# Mutations in a minibinder directed at dTDP-4-dehydrorhamnose reductase

The target is dTDP-4-dehydrorhamnose reductase from a bacterium of the FCB group, or possibly one domain of it. The site is a surface of helices and loops where lysines and asparagines surround a small hydrophobic patch. All structures and binding effects here are computed rather than measured, and may be mistaken.

Target sequence: MQIAICKKRILKKILILGASGFIGKSIQKELSKYYNTFGTYYTNKLFKIKNNFQYYDITSSDINKIIIRVKPNLIISCLKGPFSFQIKTHESLIEYVKKNNCRIMFISSSNVFDAFEHFPSYEYDKTLSKSRYGKFKSTIENLILKLNPAKYVIIRLPMVFGIKSHRNKEIKLLIKENKPIDVYPNTIVNINSDIILSQQINYIINKNLSGIFHLGTKDLISHFDLIKKIVGNTNIGVKFKHIYTTNNLRYLAVLPKKNCLPSHLYPSCESIINMFSLNFNIYK

Starting sequence of the 88-residue binder: GSKQKLEELKQGMKEYLNPEQFKILDKTISDFLASAGDSPADQRKYQLIQQAFDKQVDIMDDNDGKVTQKDFDNFISDIKAAIASADN

The two are predicted to dock like this:
């Protein structure tokens, strides 16, 4: 009967940095159903009207003022902006997390890896990206990894789809302008959707899980097959420009191995493709 | 408090609405605020009205900041439904 007090929900305040962006808004929409969410926005002034949203310019605003006002139990970082400002901001977030009853969730990327030529990347593989973006993400991961293991979650994402994603907008623009779409037949990926990703994040939060999570499909697809299926058959005459960066297959894929969620929480590539096929969306 | 927050949300919508739409929103919110207090029933109404604003912002974001008359009418209907809700 002492466990019966678990029916009283623990009020958890979740601060989502970059909550007006593609990933952040999907996470905020899902989590606001269950938790007391707070968000930041920068250029999209519509979010001024949204409850518990506040302005944040990473180059000029003081993150500590936001943290003190909210006093969050979880900080989800979906920040964008200059890499040096992001690194400094995360140093401040980590100091708050160390000293308070708070955890940090960092939205990272498959681009922390060098895209192995032989197999996809798993959670404990070395993060050896040579790109500025990959090194920047790895730098923040390394700062977070110094925390008590129970206080962090690192989410590494592959390619993520949504109706309003930059990728969908780029494809639609190229089709509208009658320009070829770049495809990479030798690049093997896994994928996710903004909606499913947000549901997986809610599960991780609800179960109070920690560590490094690779959140994407367990199956793989070539970049060319993926893009061809997203474009679909309603776009007759669409041209593809085949880009070969190497003669070998490259795996830009992050698969779960150690920190798997229940299998029913993972989509297939096909289910995501069916969700975001352009058959009905291109003519809006 | 809740009154001040709702006033701020209303004023935030002004630049996205035509004058007739804003007049309707202003009257709807002002009529509620004139009688609202701090009761649990009123706090629930504040929450439901805030949810209507959140929904409207998401619709506007999907439509590049534009407000159709149909979406505005639904927005007002949602607010009026929230105001009319009964305390359980």
């Amino acid at each position: 009967m002492q466990i019966a007090i678990c029916k009283k929900r623990i009020l958890k305040k979740i601060l989502i940095l970059g909550a007006s962006g593609f990933i952040g808004k999907s996470i905020q929409k899902e989590l606001s159903k269950y938790y007391n969410t707070f968000g930041t926005y920068y250029t999209n002034k519509l979010f001024k009207i949204k409850n518990n949203f506040q302005y944040y310019d990473i180059t000029s605003s003081d993150i500590n003022k936001i943290i003190i006002r909210v006093k969050p139990n979880l900080i989800i970082s979906c920040l964008k902006g200059p890499f040096s400002f992001q690194i400094k901001t995360h140093e401040s977030l980590i100091e708050y997390v160390k000293k308070n009853n708070c955890r940090i969730m960092f939205i990272s990327s498959s681009n922390v890896f060098d895209a192995f030529e032989h197999f996809p990347s798993y959670e404990y593989d070395k993060t050896l990206s040579k790109s500025r973006y990959g090194k920047f993400k790895s730098t923040i991961e390394n700062l977070i990894l110094k925390l008590n293991p129970a206080k962090y979650v690192i989410i590494r994402l592959p390619m993520v789809f949504g109706i309003k994603s930059h990728r969908n907008k780029e494809i639609k623009l190229l089709i509208k302008e009658n320009k070829p779409i770049d495809v990479y037949p030798n690049t093997i990926v896994n994928i996710n959707s903004d909606i499913i990703l947000s549901q997986q994040i809610n599960y991780i939060i609800n179960k109070n899980l920690s560590g490094i999570f690779h959140l994407g499909t367990k199956d793989l697809i070539s970049h060319f097959d993926l893009i061809k299926k997203i474009v679909g058959n309603t776009n007759i005459g669409v041209k593809f420009k085949h880009i070969y960066t190497t003669n070998n297959l490259r795996y830009l894929a992050v698969l779960p191995k150690k920190n798997c969620l229940p299998s029913h929480l993972y989509p297939s590539c096909e289910s995501i493709i069916n969700m975001f096929s352009l058959n009905f969306n291109i003519y809006k | 408090g809740s009154k001040q927050k709702l006033e701020e949300l209303k004023q935030g919508m002004k630049e996205y609405l035509n004058p007739e739409q804003f007049k309707i929103l202003d009257k709807t919110i002002s009529d509620f605020l004139a009688s609202a207090g701090d009761s649990p029933a009123d706090q629930r109404k504040y929450q439901l009205i805030q949810q209507a604003f959140d929904k409207q912002v998401d619709i506007m974001d999907d439509n590049d900041g534009k407000v159709t008359q149909k979406d505005f009418d639904n927005f007002i209907s949602d607010i009026k439904a929230a105001i009319a809700s009964a305390d359980n």

Initially, binder helix 1 (L9, M13, Y16) and helix 3 (F53, V57, M60) cover target L46 and I49. Binder D54, D58, D61 and D62 meet the polar surroundings, including target K25, K29, K50, N51 and K164. Each variant is made from, and compared with, the best design so far, called the parent sequence.

## L9A

Variant L9A is predicted to behave as an improved binder. Binder L9 rests against target I49, whereas alanine hardly reaches it. Meanwhile, binder Q50 gains a hydrogen bond to the target I49 backbone and a contact with target N51, suggesting that removing the leucine lets helix 3 settle differently. L9A is carried forward.

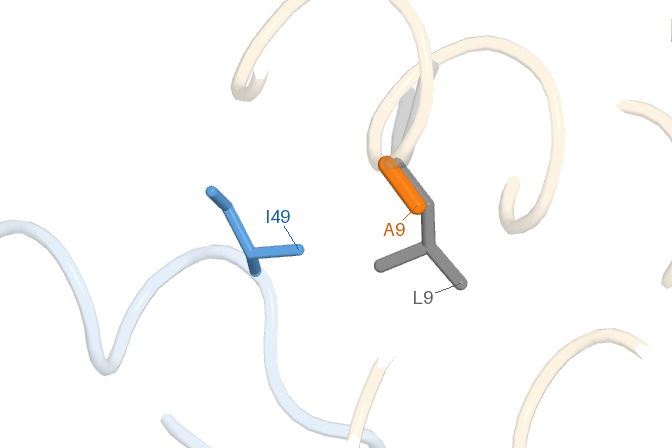
L9A beside target I49, with the old side chain in gray, the new one in orange and the target in blue. These views use one predicted model apiece and draw its polar contacts as dashes; the discussion ignores those that don't recur across predictions.

## Q50N and D58S

With Q50N and D58S, the binder is expected to grip the target far worse. No reliable pose emerges, so only the former contacts of these helix 3 residues offer clues. Asparagine may be too short to reach the target I49 backbone, and serine lacks the charge for a salt bridge with target K50. Neither mutation is retained.

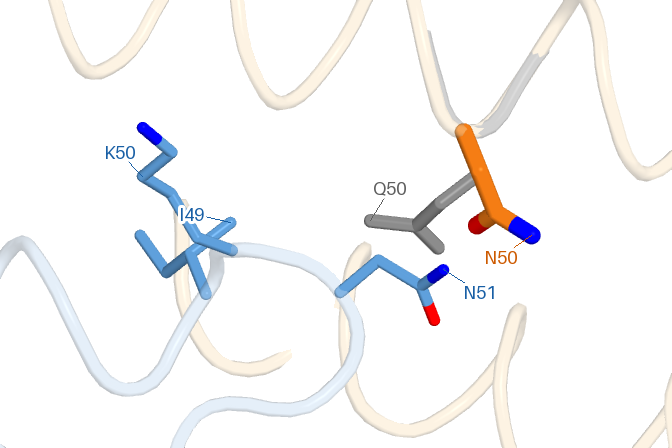
Q50N near target I49, K50 and N51, with the variant overlaid on the earlier pose.

## D58E, M60Q and D61E

Together, D58E, M60Q and D61E in helix 3 disfavor modelled binding. The binder adopts a different pose: E58 leaves target K29 and K50 for K80, G81, F83 and Q86, while E61 leaves target K25, N44 and F47 for N111 and Y133. Binder Q60 loses methionine's contact with target L46. Longer acids and a less hydrophobic face may fit the original site poorly. The parent sequence stays.

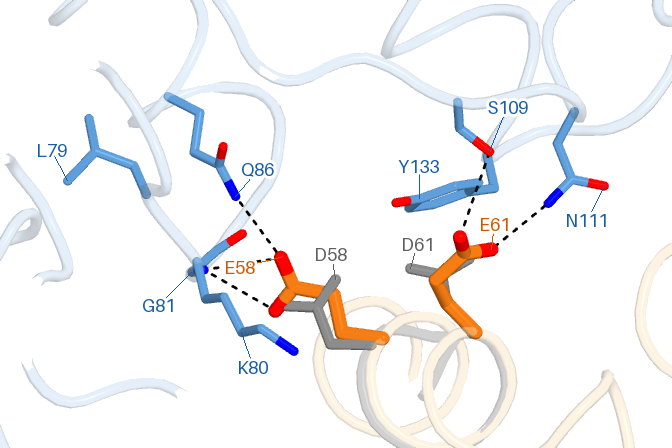
D58E and D61E near target K80, G81, Q86, N111 and Y133, with the old binder overlaid on the new pose.

## A9Q and Y16F

After A9Q and Y16F in helix 1, predicted binding moves upward. Unlike alanine, binder Q9 both lies against target I49 and hydrogen-bonds to its backbone. Binder F16 contacts target L46 and I49, where Y16 in the parent sequence reaches only L46. These gains apparently outweigh the loss of the binder's Q50 hydrogen bond and F53 contact with I49. Both mutations are carried forward, their separate effects unknown.

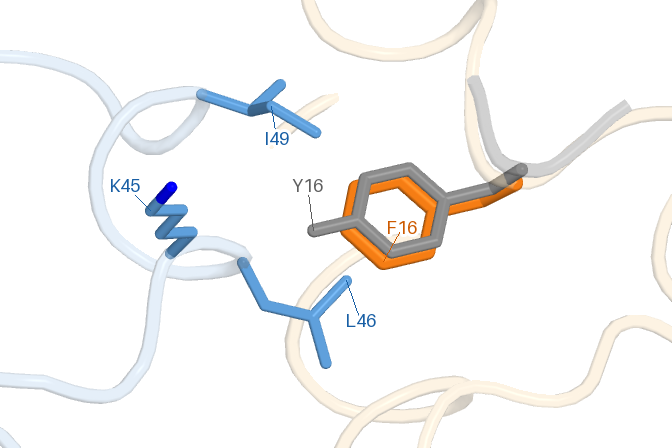
Y16F beside target K45, L46 and I49.

## D54N

Carrying D54N, the binder is essentially unchanged in predicted binding. This helix 3 position keeps its contact with target K50 and its hydrogen bond to the target N51 backbone. Binder N54 and Q50 each add a hydrogen bond to N51, and binder Q9 now touches it. Such bonds may simply replace those made with water. The mutation is not adopted here.

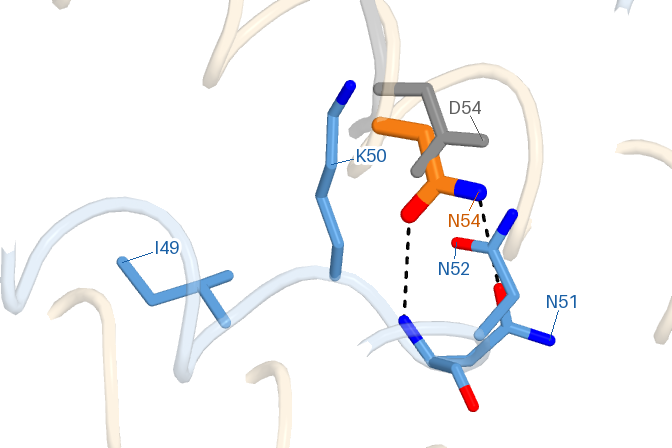
D54N beside target I49, K50, N51 and N52.

## F16Y, S30T and D54N

The variant combining F16Y, S30T and D54N is modelled as an improved binder. The restored binder Y16 covers target L46 and I49 as phenylalanine does, and position 30 in helix 2 makes no lasting target contact. D54N again brings extra interactions with target N51. Since D54N alone is neutral, the contacts do not explain the gain. All three mutations enter the parent sequence.

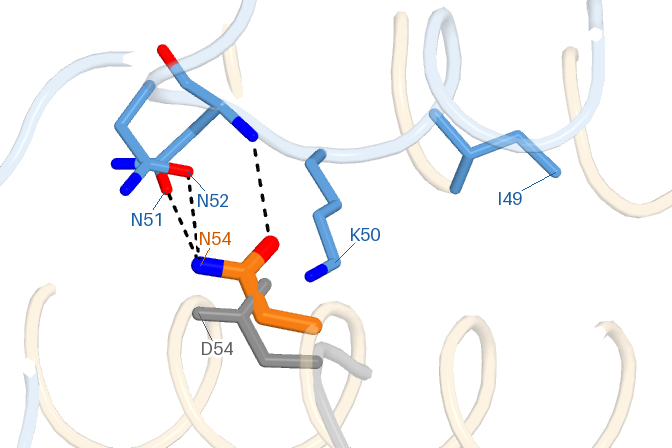
D54N in this combination, with target I49, K50, N51 and N52.

## S35K and Y46M

With S35K and Y46M, the binder is predicted to hold the target about as well as before. Binder positions 35 in helix 2 and 46 in helix 3 form no persistent target contact before or after mutation, consistent with the neutral result. The parent sequence is kept.

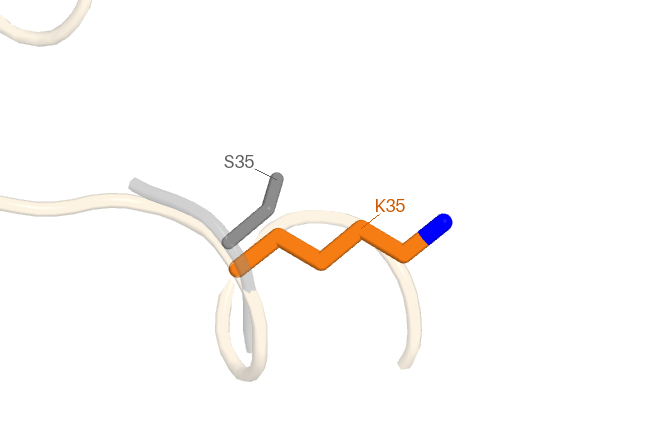
S35K, with no target residue close enough to be drawn.

## K5Y, V57E and D62L

The mutations K5Y, V57E and D62L strongly disfavor computed binding, and the binder cannot be placed with confidence. Binder K5 in helix 1 only grazes target N51, but V57 sits among target L46, I49 and K50, where glutamate would probably bury a charge. Leucine also cannot keep the salt bridge that binder D62 makes with target K29 in the parent sequence. The set is discarded.

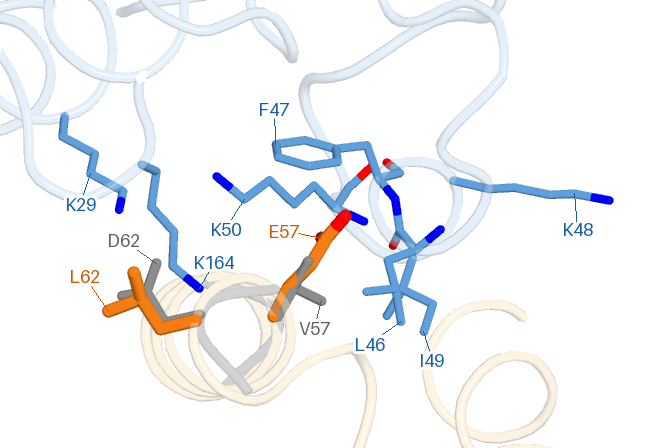
V57E and D62L near target K29, L46, I49, K50 and K164, with the variant overlaid on the earlier pose.

## D61N

Modelled binding moves downward after D61N. The amide preserves the hydrogen bond to target N44 and the contact with target F47, but loses the salt bridge with target K25. Binder D58 and D62 also lose their contacts with target K29. Because the side chain barely changes in shape, its negative charge is probably what matters. D61 is retained.

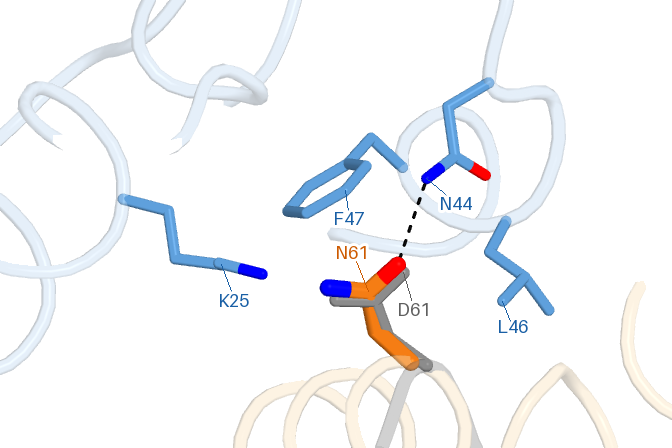
D61N beside target K25, N44, L46 and F47.

## Y46M

Carrying Y46M alone, the binder roughly matches the parent sequence in expected binding. Neither tyrosine nor methionine at this helix 3 position steadily engages the target, so there is no direct contact to gain or lose. The parent sequence stands.

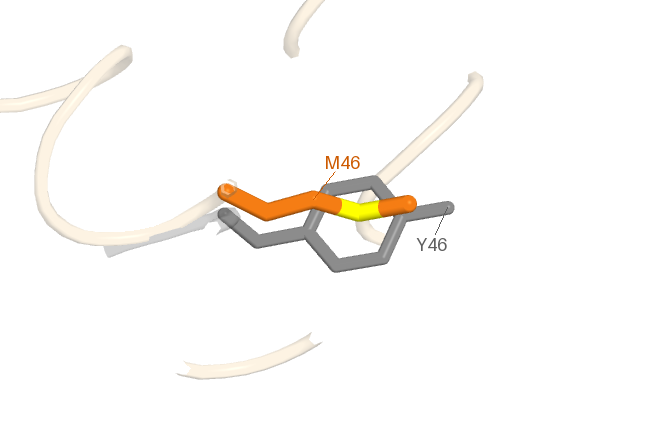
Y46M, with no target residue near enough to show.

## Y16Q, F53L and D58E

The variant with Y16Q, F53L and D58E is predicted to be a severely compromised binder, with no dependable pose. Glutamine removes the ring covering target L46 and I49, and glutamate may misplace the charge that pairs with target K50. Binder F53 has only marginal contact with target I49 to lose. D58E has now appeared in two weaker variants, though never alone. None of the mutations is kept.

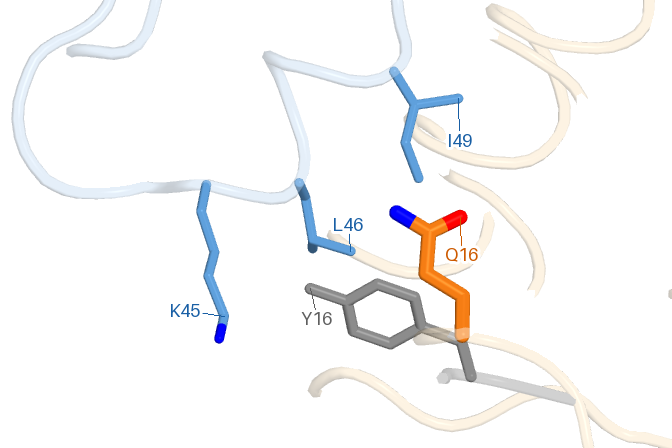
Y16Q near target K45, L46 and I49, with the variant overlaid on the earlier pose.

## Q9H, N54A and D58Y

With Q9H, N54A and D58Y, the modelled grip on the target is far weaker and the pose uncertain. Histidine may not reproduce the bond from binder Q9 to the target I49 backbone, alanine has no amide to offer target N51, and tyrosine replaces the charge facing target K50 with a bulky ring. Any of these could contribute, and all are dropped.

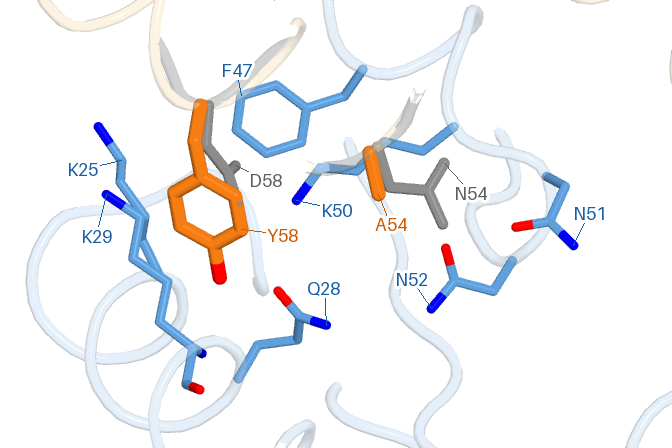
N54A and D58Y near target K29, K50, N51 and N52, with the variant overlaid on the earlier pose.

## N54Y

Within the binding face, N54Y is predicted to disfavor binding. Tyrosine still meets target K50 and the N51 backbone, but trades the other hydrogen bond to N51 for bonding and packing with target N52. Binder K5 and Q9 gain interactions with N51, while binder Q50 loses its packing there and D62 loses its salt bridge with target K29. The larger ring may shift helix 3 unfavorably. N54 stays.

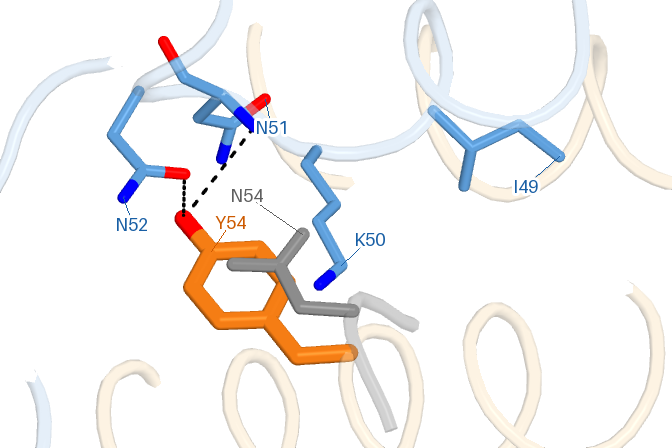
N54Y beside target I49, K50, N51 and N52.

## Y46M, Q56M and A86L

After Y46M, Q56M and A86L, computed binding rises. Binder positions 46 and 56 in helix 3 and 86 in the terminal loop make no stable target contact in either design, so contacts give no explanation. Y46M alone is neutral, which points to the other mutations or the combination, perhaps acting through the binder's own fold. All three are carried forward.

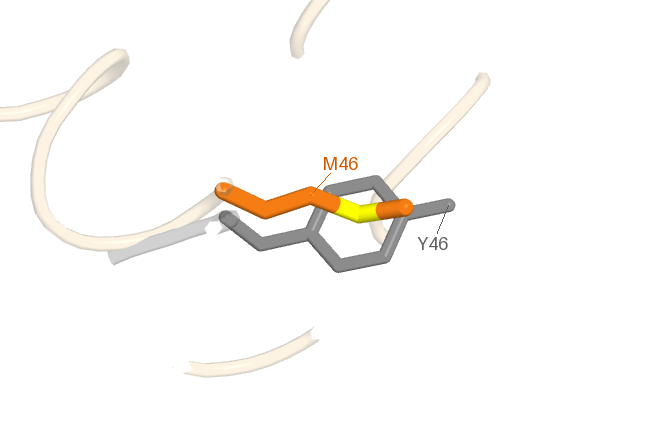
Y46M in this combination, with no target residue within drawing distance.

## G12L, N18S and V57L

Carrying G12L, N18S and V57L, the binder is greatly impaired in predicted binding and has no well-defined pose. Binder G12 in helix 1 just brushes target I49, and V57 already fits against target L46, I49 and K50, so leucine at either position may crowd the interface. Binder N18 lies in a loop without lasting target contact. The parent sequence is unchanged.

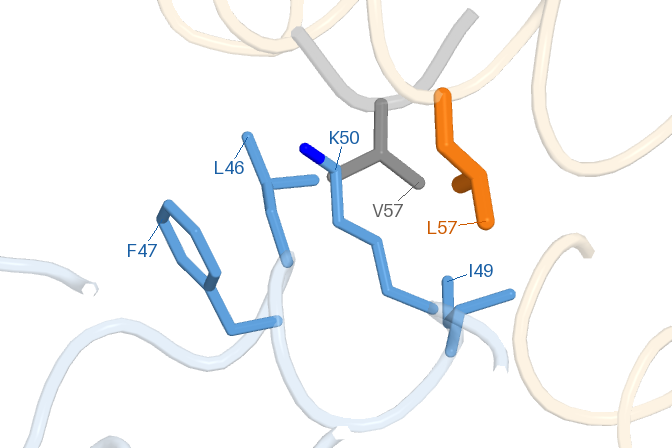
V57L beside target L46, F47, I49 and K50.

## The final design and what the target favors

The best design is the variant that adds Y46M, Q56M and A86L. It differs from the start by L9Q, S30T, Y46M, D54N, Q56M and A86L, and is predicted to bind far better, with a confidently modelled interface.

Final sequence: GSKQKLEEQKQGMKEYLNPEQFKILDKTITDFLASAGDSPADQRKMQLIQQAFNKMVDIMDDNDGKVTQKDFDNFISDIKAAIASLDN

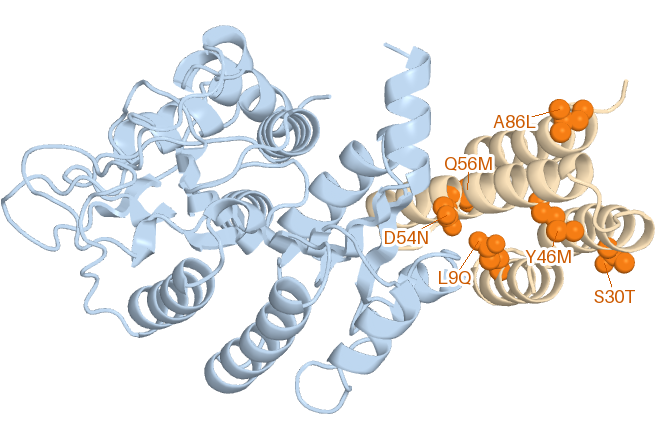
The final complex, with the target in pale blue, the binder in pale orange and side chains that differ from the start as orange spheres.

The predictions favor a closely fitted hydrophobic cover for target L46 and I49, supplied by binder M13, V57, M60 and an aromatic ring, tyrosine or phenylalanine, at position 16. Beside it, amides at binder Q9, Q50 and N54 hydrogen-bond to the target I49 backbone and to N51.

The surrounding lysines are best matched by acids. Binder D58 pairs with target K50, D61 with K25, D62 with K29 and loop residue D64 with K164. The evidence is clearest for D61, whose charge is removed in isolation.

The predictions argue against neutralizing binder D61 or placing tyrosine at position 54. More tentatively, because these mutations occur only in combinations, they also disfavor replacing D58, adding bulk at positions 12 or 57, introducing charge at 57 and removing the ring at 16.